# A minibinder against SlmA: interface chemistry

The site on the bacterial nucleoid occlusion factor SlmA poses a mixed chemical problem. Leucine, isoleucine and phenylalanine side chains lie among glutamates, lysines and an arginine, so a binder has to cover greasy surface while accommodating charges of both signs. All structures and changes in binding described here are computed, and none is measured.

Target sequence: MSKDRKQIILQSLAKLLEERDATKITTAALASESGITEAALYRHFPSKRSIFLELFTFCDQTIFQKVGEIKKEKNIEPEEKVRLIFFFFAIFLEKNKGFARILSREALGPNEQNVIDAVNQFYERLELSIKQLLSSKKDSLKLTSGQSAHFITSIMEGIISRFIRNKFKEIPSNYIENYWVSILNNIIKS

Starting binder: GIPEKRREVRELKRRLMEERGYTEDQLAKKFSFLIREVARAAREGDPEALERALEKFIRVLKIFL

A model of the two together, with the target as the first chain:
């Protein structure tokens, strides 16, 4: 039952993050949303930031498991692997708006510095993964593999910012194909 | 063969929609390069290339299941 309770608490946090910033989410609100007391909440998680970190860690692991699986595929060109990662990331955010808010860091305050640091590391790992994929095609690139990865991850961050700023009404999957076509035209030599 | 692999592609897409919440439009956009490879092989009338394209599509769809 305690594993089910932790899952309920994480689902409650994700739901509240769709509606408001982390600075406006109290442990009382989270306990209420989860159908438990604050004392019960603290038995599962020692702090609010530990709950944020657990939610982040689940999403981080999910994304990088998928990145690893894509990287291992033998018969797909490196730029098509990056396409799969780009689209997976966008669609994952559509289904996990709370994670999008955490990745923006706008939902995080000074008491969540360890989560902020983890988000920064997430972007560094993602950029490195894309750089590694593009390095095998460096002679086909208009830019270095590092510059190309930086360009792509900057667009990914911009997508998150727009998604949150328009209160999740502008769905990334409705426009990311056009973004990808433009990205590819600007990074691959004709 | 080819008919069986086409059925498997359709079944995997159905599962992604039901189990993972993808829309058909999302799948089409996400895997457009694979869809184009299958279409090209079919137009060129190369059954070995078509089978290989379908096998690749199946493997990739399974990654996201």
């Amino acid at each position: 039952m305690s594993k089910d309770r932790k899952q309920i608490i994480l689902q409650s946090l994700a739901k509240l993050l769709e509606e408001r910033d982390a600075t406006k989410i109290t442990t009382a609100a989270l306990a209420s949303e989860s159908g438990i007391t604050e004392a019960a909440l603290y038995r599962h998680f020692p702090s609010k930031r530990s709950i944020f970190l657990e939610l982040f860690t689940f999403c981080d692991q999910t994304i990088f498991q998928k990145v690893g699986e894509i990287k291992k595929e033998k018969n797909i060109e490196p730029e098509e692997k990056v396409r799969l990662i780009f689209f997976f990331f966008a669609i994952f955010l559509e289904k996990n708006k709370g994670f999008a808010r955490i990745l923006s860091r706008e939902a995080l305050g000074p008491n969540e510095q360890n989560v902020i640091d983890a988000v920064n590391q997430f972007y560094e790992r993602l950029e490195l993964s894309i750089k590694q994929l593009l390095s095998s095609k460096k002679d086909s690139l208009k830019l270095t593999s590092g510059q190309s990865a930086h360009f792509i991850t900057s667009i990914m961050e911009g997508i998150i910012s727009r998604f949150i700023r328009n209160k999740f009404k502008e769905i990334p999957s409705n426009y990311i194909e056009n973004y990808w076509v433009s990205i590819l035209n600007n990074i691959i030599k004709s | 063969g080819i008919p069986e692999k086409r059925r498997e592609v359709r079944e995997l897409k159905r599962r992604l929609m039901e189990e993972r919440g993808y829309t058909e439009d999302q799948l089409a956009k996400k895997f457009s390069f694979l869809i184009r490879e299958v279409a090209r092989a079919a137009r060129e009338g190369d059954p070995e290339a078509l089978e290989r394209a379908l096998e690749k599509f199946i493997r990739v769809l399974k990654i996201f299941l």

Binder residues run from 1 to 65, and every target residue named is numbered 66 or higher. Each variant is built on, and compared with, the best design so far, called the reference.

## Helix 2 and its flanks

D25K+I35M is predicted to bind far worse. Neither Asp25 nor Ile35, both in binder helix 2, has a steady target contact, and the variant cannot be placed confidently, so the loss goes unexplained.

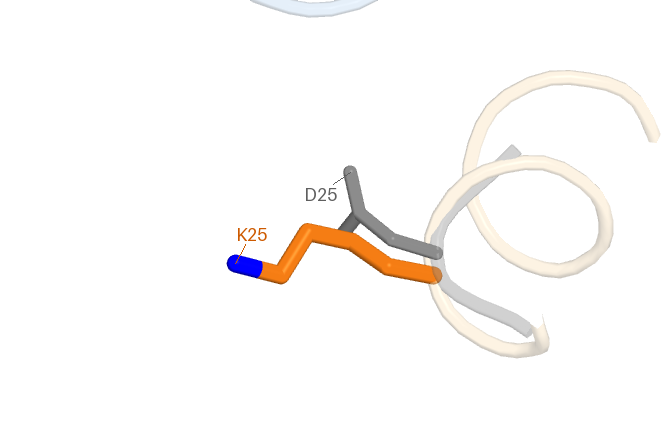
D25K overlaid on the reference pose, with the old side chain gray, the new one orange, and no target residue (blue in close-ups) near enough to draw. Only one of the repeated predictions is pictured each time, with dashes for its possible hydrogen bonds; only those that persist from model to model count as bonds in the text.

S32D+K56R also underperforms badly in silico. In the reference, Ser32 in helix 2 hydrogen-bonds to the target's Arg83, while Lys56 in helix 3 lies against loop residues Asn75 and Ile76. Aspartate might seem to suit Arg83, but no reliable pose emerges to show such a pairing.

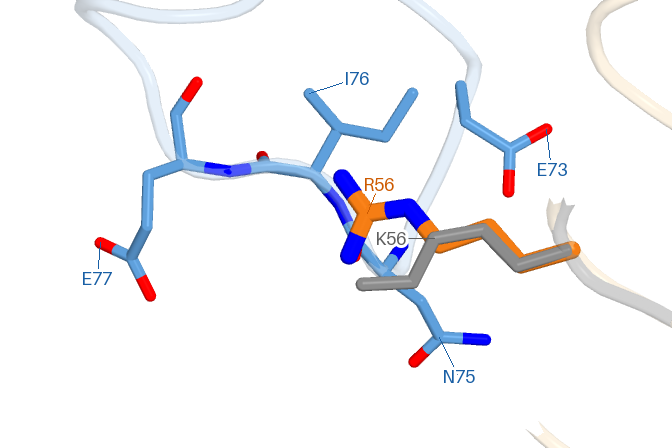
K56R overlaid on the reference pose, beside target Glu73, Asn75, Ile76 and Glu77.

For R20F+K29H, the predicted effect is strongly negative. Arg20 in helix 1 makes a backbone hydrogen bond with the target's Lys95, and Lys29 in helix 2 touches Arg83, Phe87 and Ser173. Rings may fit poorly where these flexible chains sit, though the variant's pose is too uncertain to tell.

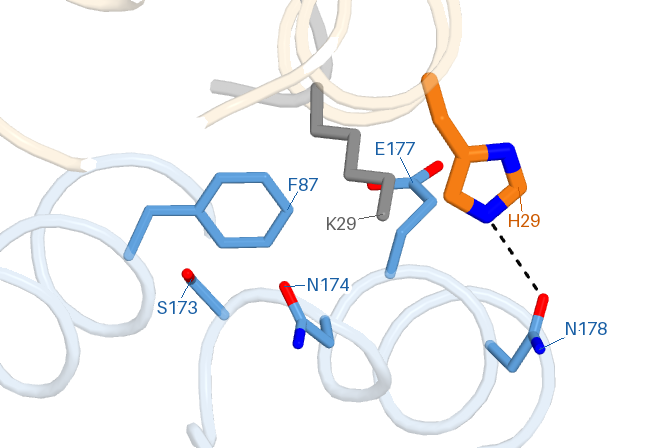
K29H with target Phe87, Ser173, Asn174 and Glu177.

## The surface around target Phe87

With D25K+K30L, predicted binding is greatly improved. Lys25 hydrogen-bonds to the target's Asn174. Lys30 lay across Phe87, Phe88 and Ile91; Leu30 keeps the phenylalanines, trades Ile91 for Leu84 and adds a backbone hydrogen bond with Arg83. Binder Arg36 also loses its unfavorable proximity to Arg83.

Leucine plausibly covers this patch without the cost of burying a charge. D25K also appeared in a losing variant, so its effect may depend on context, and neither edit is isolated. Both enter the reference.

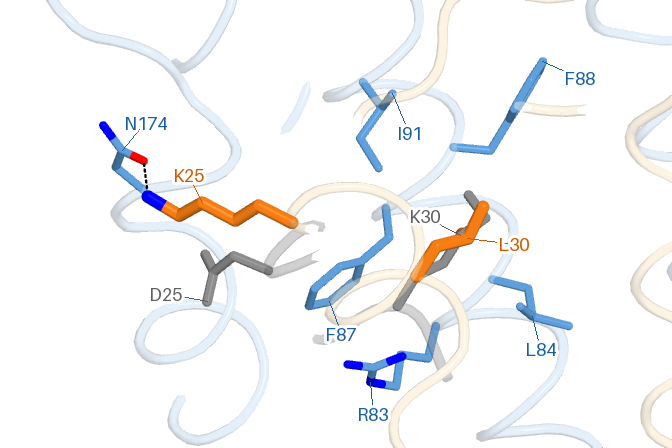
K30L and D25K with target Arg83, Leu84, Phe87, Phe88, Ile91 and Asn174.

R6Y+Q26Y is predicted to bind much worse. Position 6 in helix 1 stays off the target. Tyr26 in helix 2 reaches Phe87, Ser173 and Ile176 but gives up glutamine's hydrogen bond to Glu94. Lys25 loses Asn174, Lys29 loses Phe87 and Leu30 loses Phe88, suggesting that the ring displaces its neighbors.

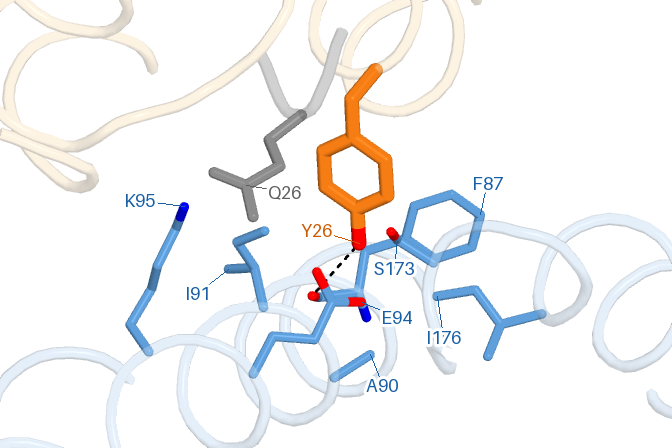
Q26Y with target Phe87, Ile91, Glu94, Ser173 and Ile176.

R20W+K29R reduces predicted binding. Both new residues keep the old contacts, but Leu30 leaves Leu84, Lys56 loses its hydrogen bond to Asn75, and Arg36 again nears Arg83. These shifts may outweigh a new bond from Ser32 to the target's Glu177.

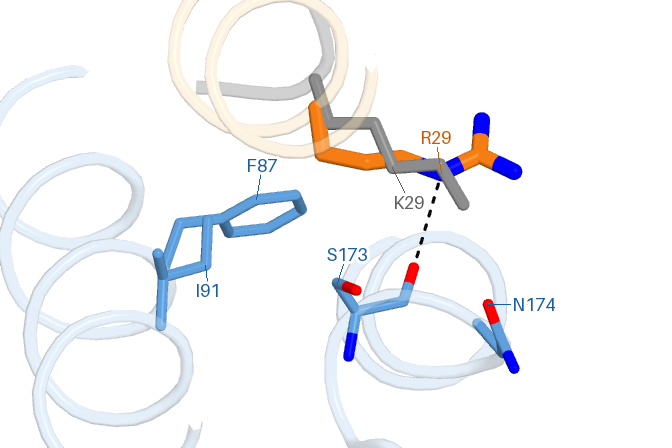
K29R with target Phe87, Ile91, Ser173 and Asn174.

The predicted effect of K29Y+F64Y is strongly negative. Phe64 in helix 3 rests on the target's Ile70, Leu84 and Phe88, where a hydroxyl could be costly to bury, and position 29 may lack room for a ring. Without a dependable pose, both ideas are tentative.

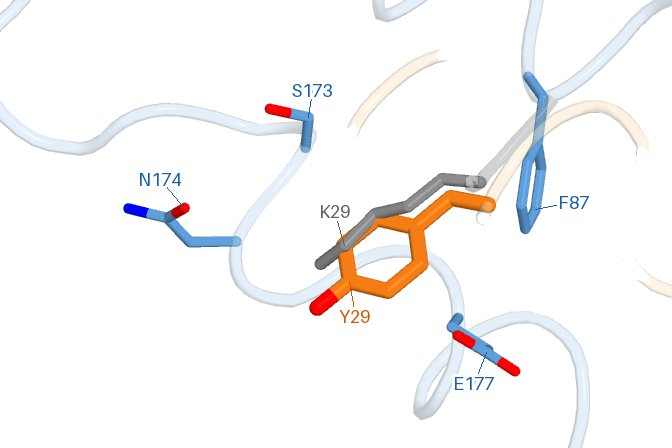
K29Y with target Phe87, Ser173, Asn174 and Glu177.

## Helix 3 and the loop after helix 1

F33H+F64M underperforms by a wide margin in silico. Phe33 in helix 2 leans on the target's Glu80, whereas His33 only grazes Glu80 and Arg83. Met64 reaches Lys66 but drops Leu84, as do Leu30 and Phe31, and Leu30 also loses Phe88. Thinner coverage of the hydrophobic patch is a likely cause.

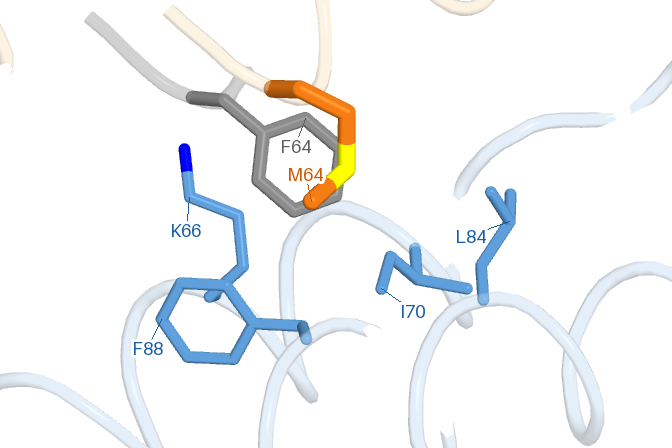
F64M with target Lys66, Ile70, Leu84 and Phe88.

Predicted binding falls sharply with Y22S+R59A. Tyr22, in the binder's loop, covers the target's Ile91, and Arg59 in helix 3 forms a salt bridge with Glu73. The short replacements do neither, and Lys25, Gln26 and Lys29 lose contacts too. Either truncation could account for the drop.

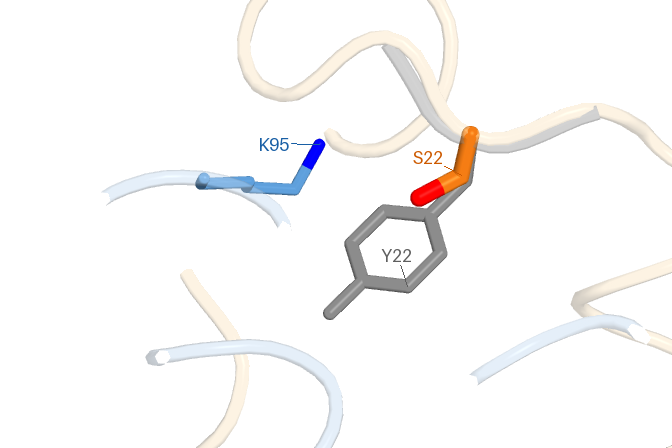
Y22S with target Lys95, the earlier binder overlaid on the variant's pose.

G1S+K29S is predicted to bind better. Position 1 has no steady contact before or after. Ser29 keeps the contacts with Arg83 and Phe87 and releases Ser173. Although Leu30 loses Phe88, Ser32 now bonds to Glu177, Lys56 pairs with Glu80 and Ile63 touches Glu73. A smaller residue at 29 may let the helices settle more comfortably. This variant becomes the reference.

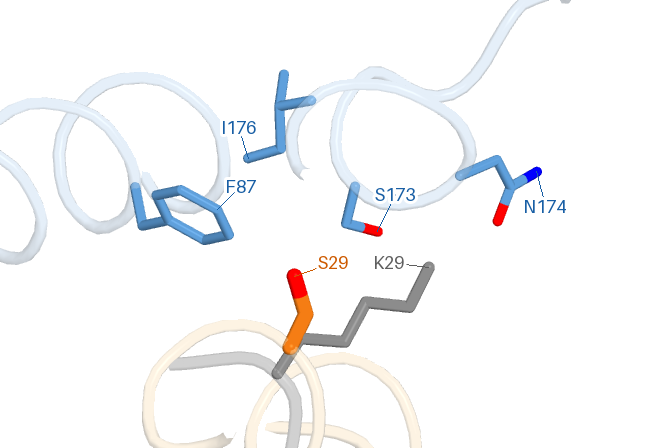
K29S with target Phe87, Ser173, Asn174 and Ile176.

R20Q+I63Y underperforms in silico. Gln20 retains the backbone bond with Lys95. In helix 3, Tyr63 gains a hydrogen bond to the target's Glu73 but gives up isoleucine's contacts with Lys66 and Ile70, while Ser32 loses Glu177. The new polar contact may not repay the lost packing.

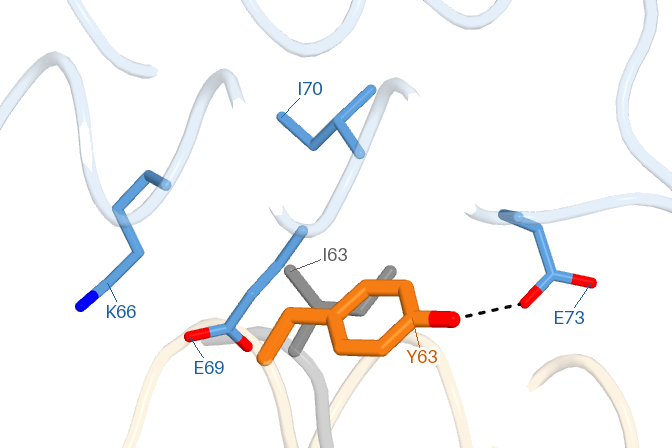
I63Y with target Lys66, Glu69, Ile70 and Glu73.

## The charged rim and the Ile91 edge

For S29E+F33D, the predicted effect is negative. Glu29 keeps serine's contacts, and Asp33 forms a salt bridge with the target's Arg83 but abandons the packing of Phe33 on Glu80 and Leu84. Both carboxylates lie near Glu177, so repulsion probably offsets the new pairing.

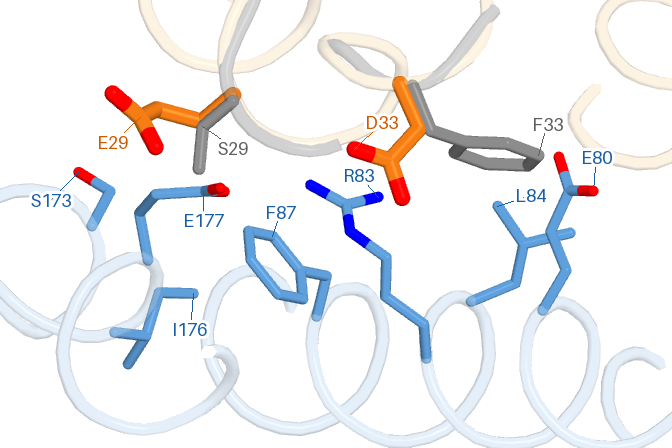
S29E and F33D with target Glu80, Arg83, Leu84, Phe87 and Glu177.

Y22E+F31L is predicted to bind far worse. It removes the rings that rest on the target's Ile91 and Leu84, and glutamate is a poor match for the former. No trustworthy pose is available to show which loss matters.

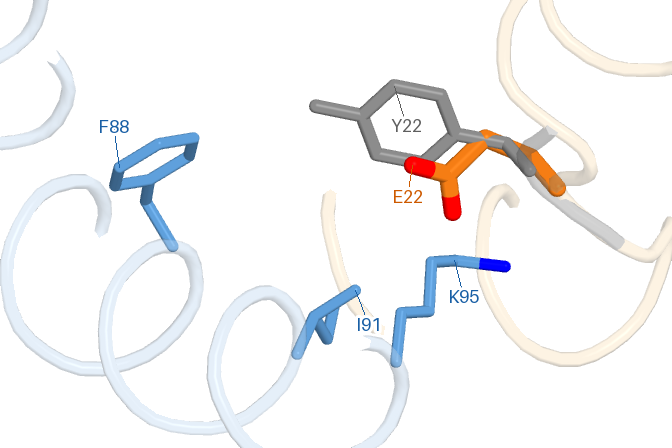
Y22E with target Phe88, Ile91 and Lys95.

F33P+L34Y outperforms the reference in silico. Pro33 keeps only Arg83 of phenylalanine's partners. Leu34 had no steady contact, but Tyr34 lies against the target's Glu80 and hydrogen-bonds to it. That may compensate for Ser29 and Ser32 losing their bonds with Arg83 and Phe31 leaving Leu84. Proline often distorts helices, and its own contribution is unresolved. Both edits are carried forward.

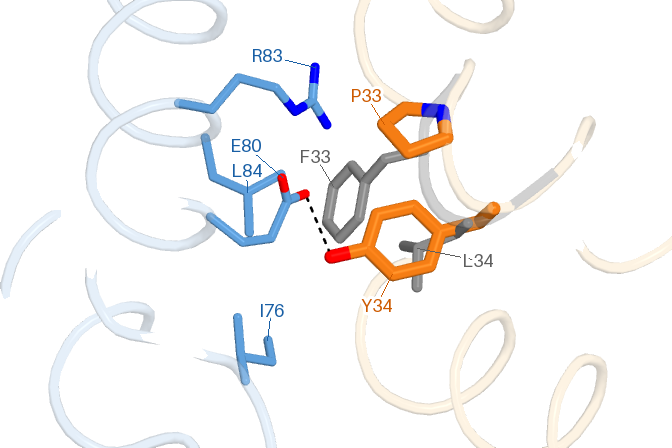
F33P and L34Y with target Ile76, Glu80, Arg83 and Leu84.

Y22V+Y34Q greatly reduces predicted binding. Val22 misses Ile91 and merely brushes Lys95. Gln34 still hydrogen-bonds to Glu80 but lacks the ring's packing, suggesting that surface coverage matters at one or both positions.

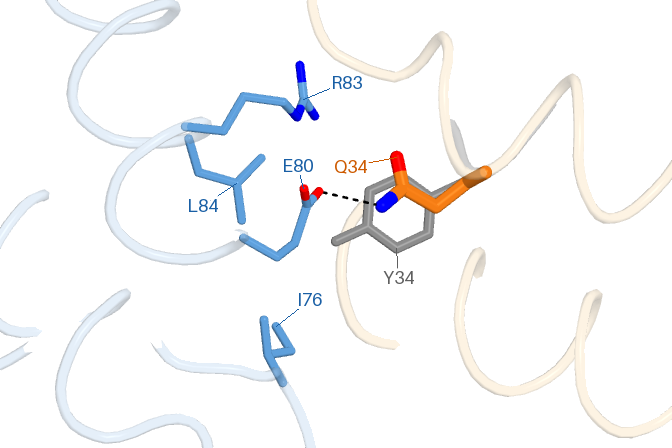
Y34Q with target Ile76, Glu80, Arg83 and Leu84.

Q26M+S32R leaves predicted binding essentially unchanged. Met26 exchanges the hydrogen bond to Glu94 for packing on Glu94 and Lys95, keeping Ile91. Arg32 turns serine's hydrogen bond with Glu177 into a salt bridge, while Ile63 loses Glu69. Gains and losses may cancel, and the reference stays.

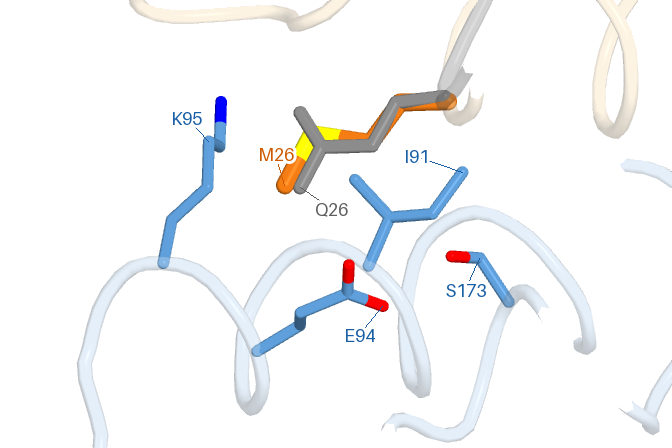
Q26M with target Ile91, Glu94, Lys95 and Ser173.

## What SlmA wants from a binder

The best design carries G1S+D25K+K29S+K30L+F33P+L34Y. It has a confidently modelled interface and is predicted to bind far better than the start.

Final binder: SIPEKRREVRELKRRLMEERGYTEKQLASLFSPYIREVARAAREGDPEALERALEKFIRVLKIFL

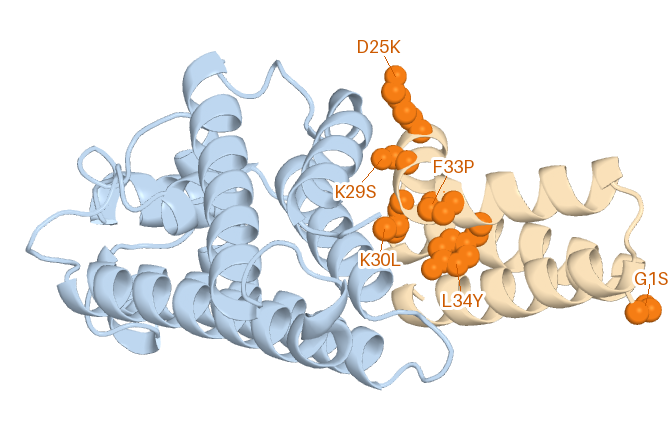
The final complex, with the target pale blue, the binder pale orange and side chains that differ from the start as orange spheres.

Because edits came in pairs, preferences at single positions are inferences. The predictions favor nonpolar side chains on the target's hydrophobic surface: Leu30 on Phe87, Val60 on Ile76 and Leu84, Ile63 on Ile70, and Phe64 on Ile70, Leu84 and Phe88. They also favor tyrosine at binder position 22, over Ile91, and at 34, alongside Pro33, where it both covers and hydrogen-bonds to Glu80.

Around the rim, the favored design matches polar partners: Lys25 with Asn174, Gln26 with Glu94, Ser32 and Arg36 with Glu177, and Arg59 with Glu73. Position 29 appears to suit a small, neutral residue. The predictions disfavor rings at 26, 29 and 63, acidic side chains near Glu177, and replacing Tyr22 or Phe64 with any residue tried.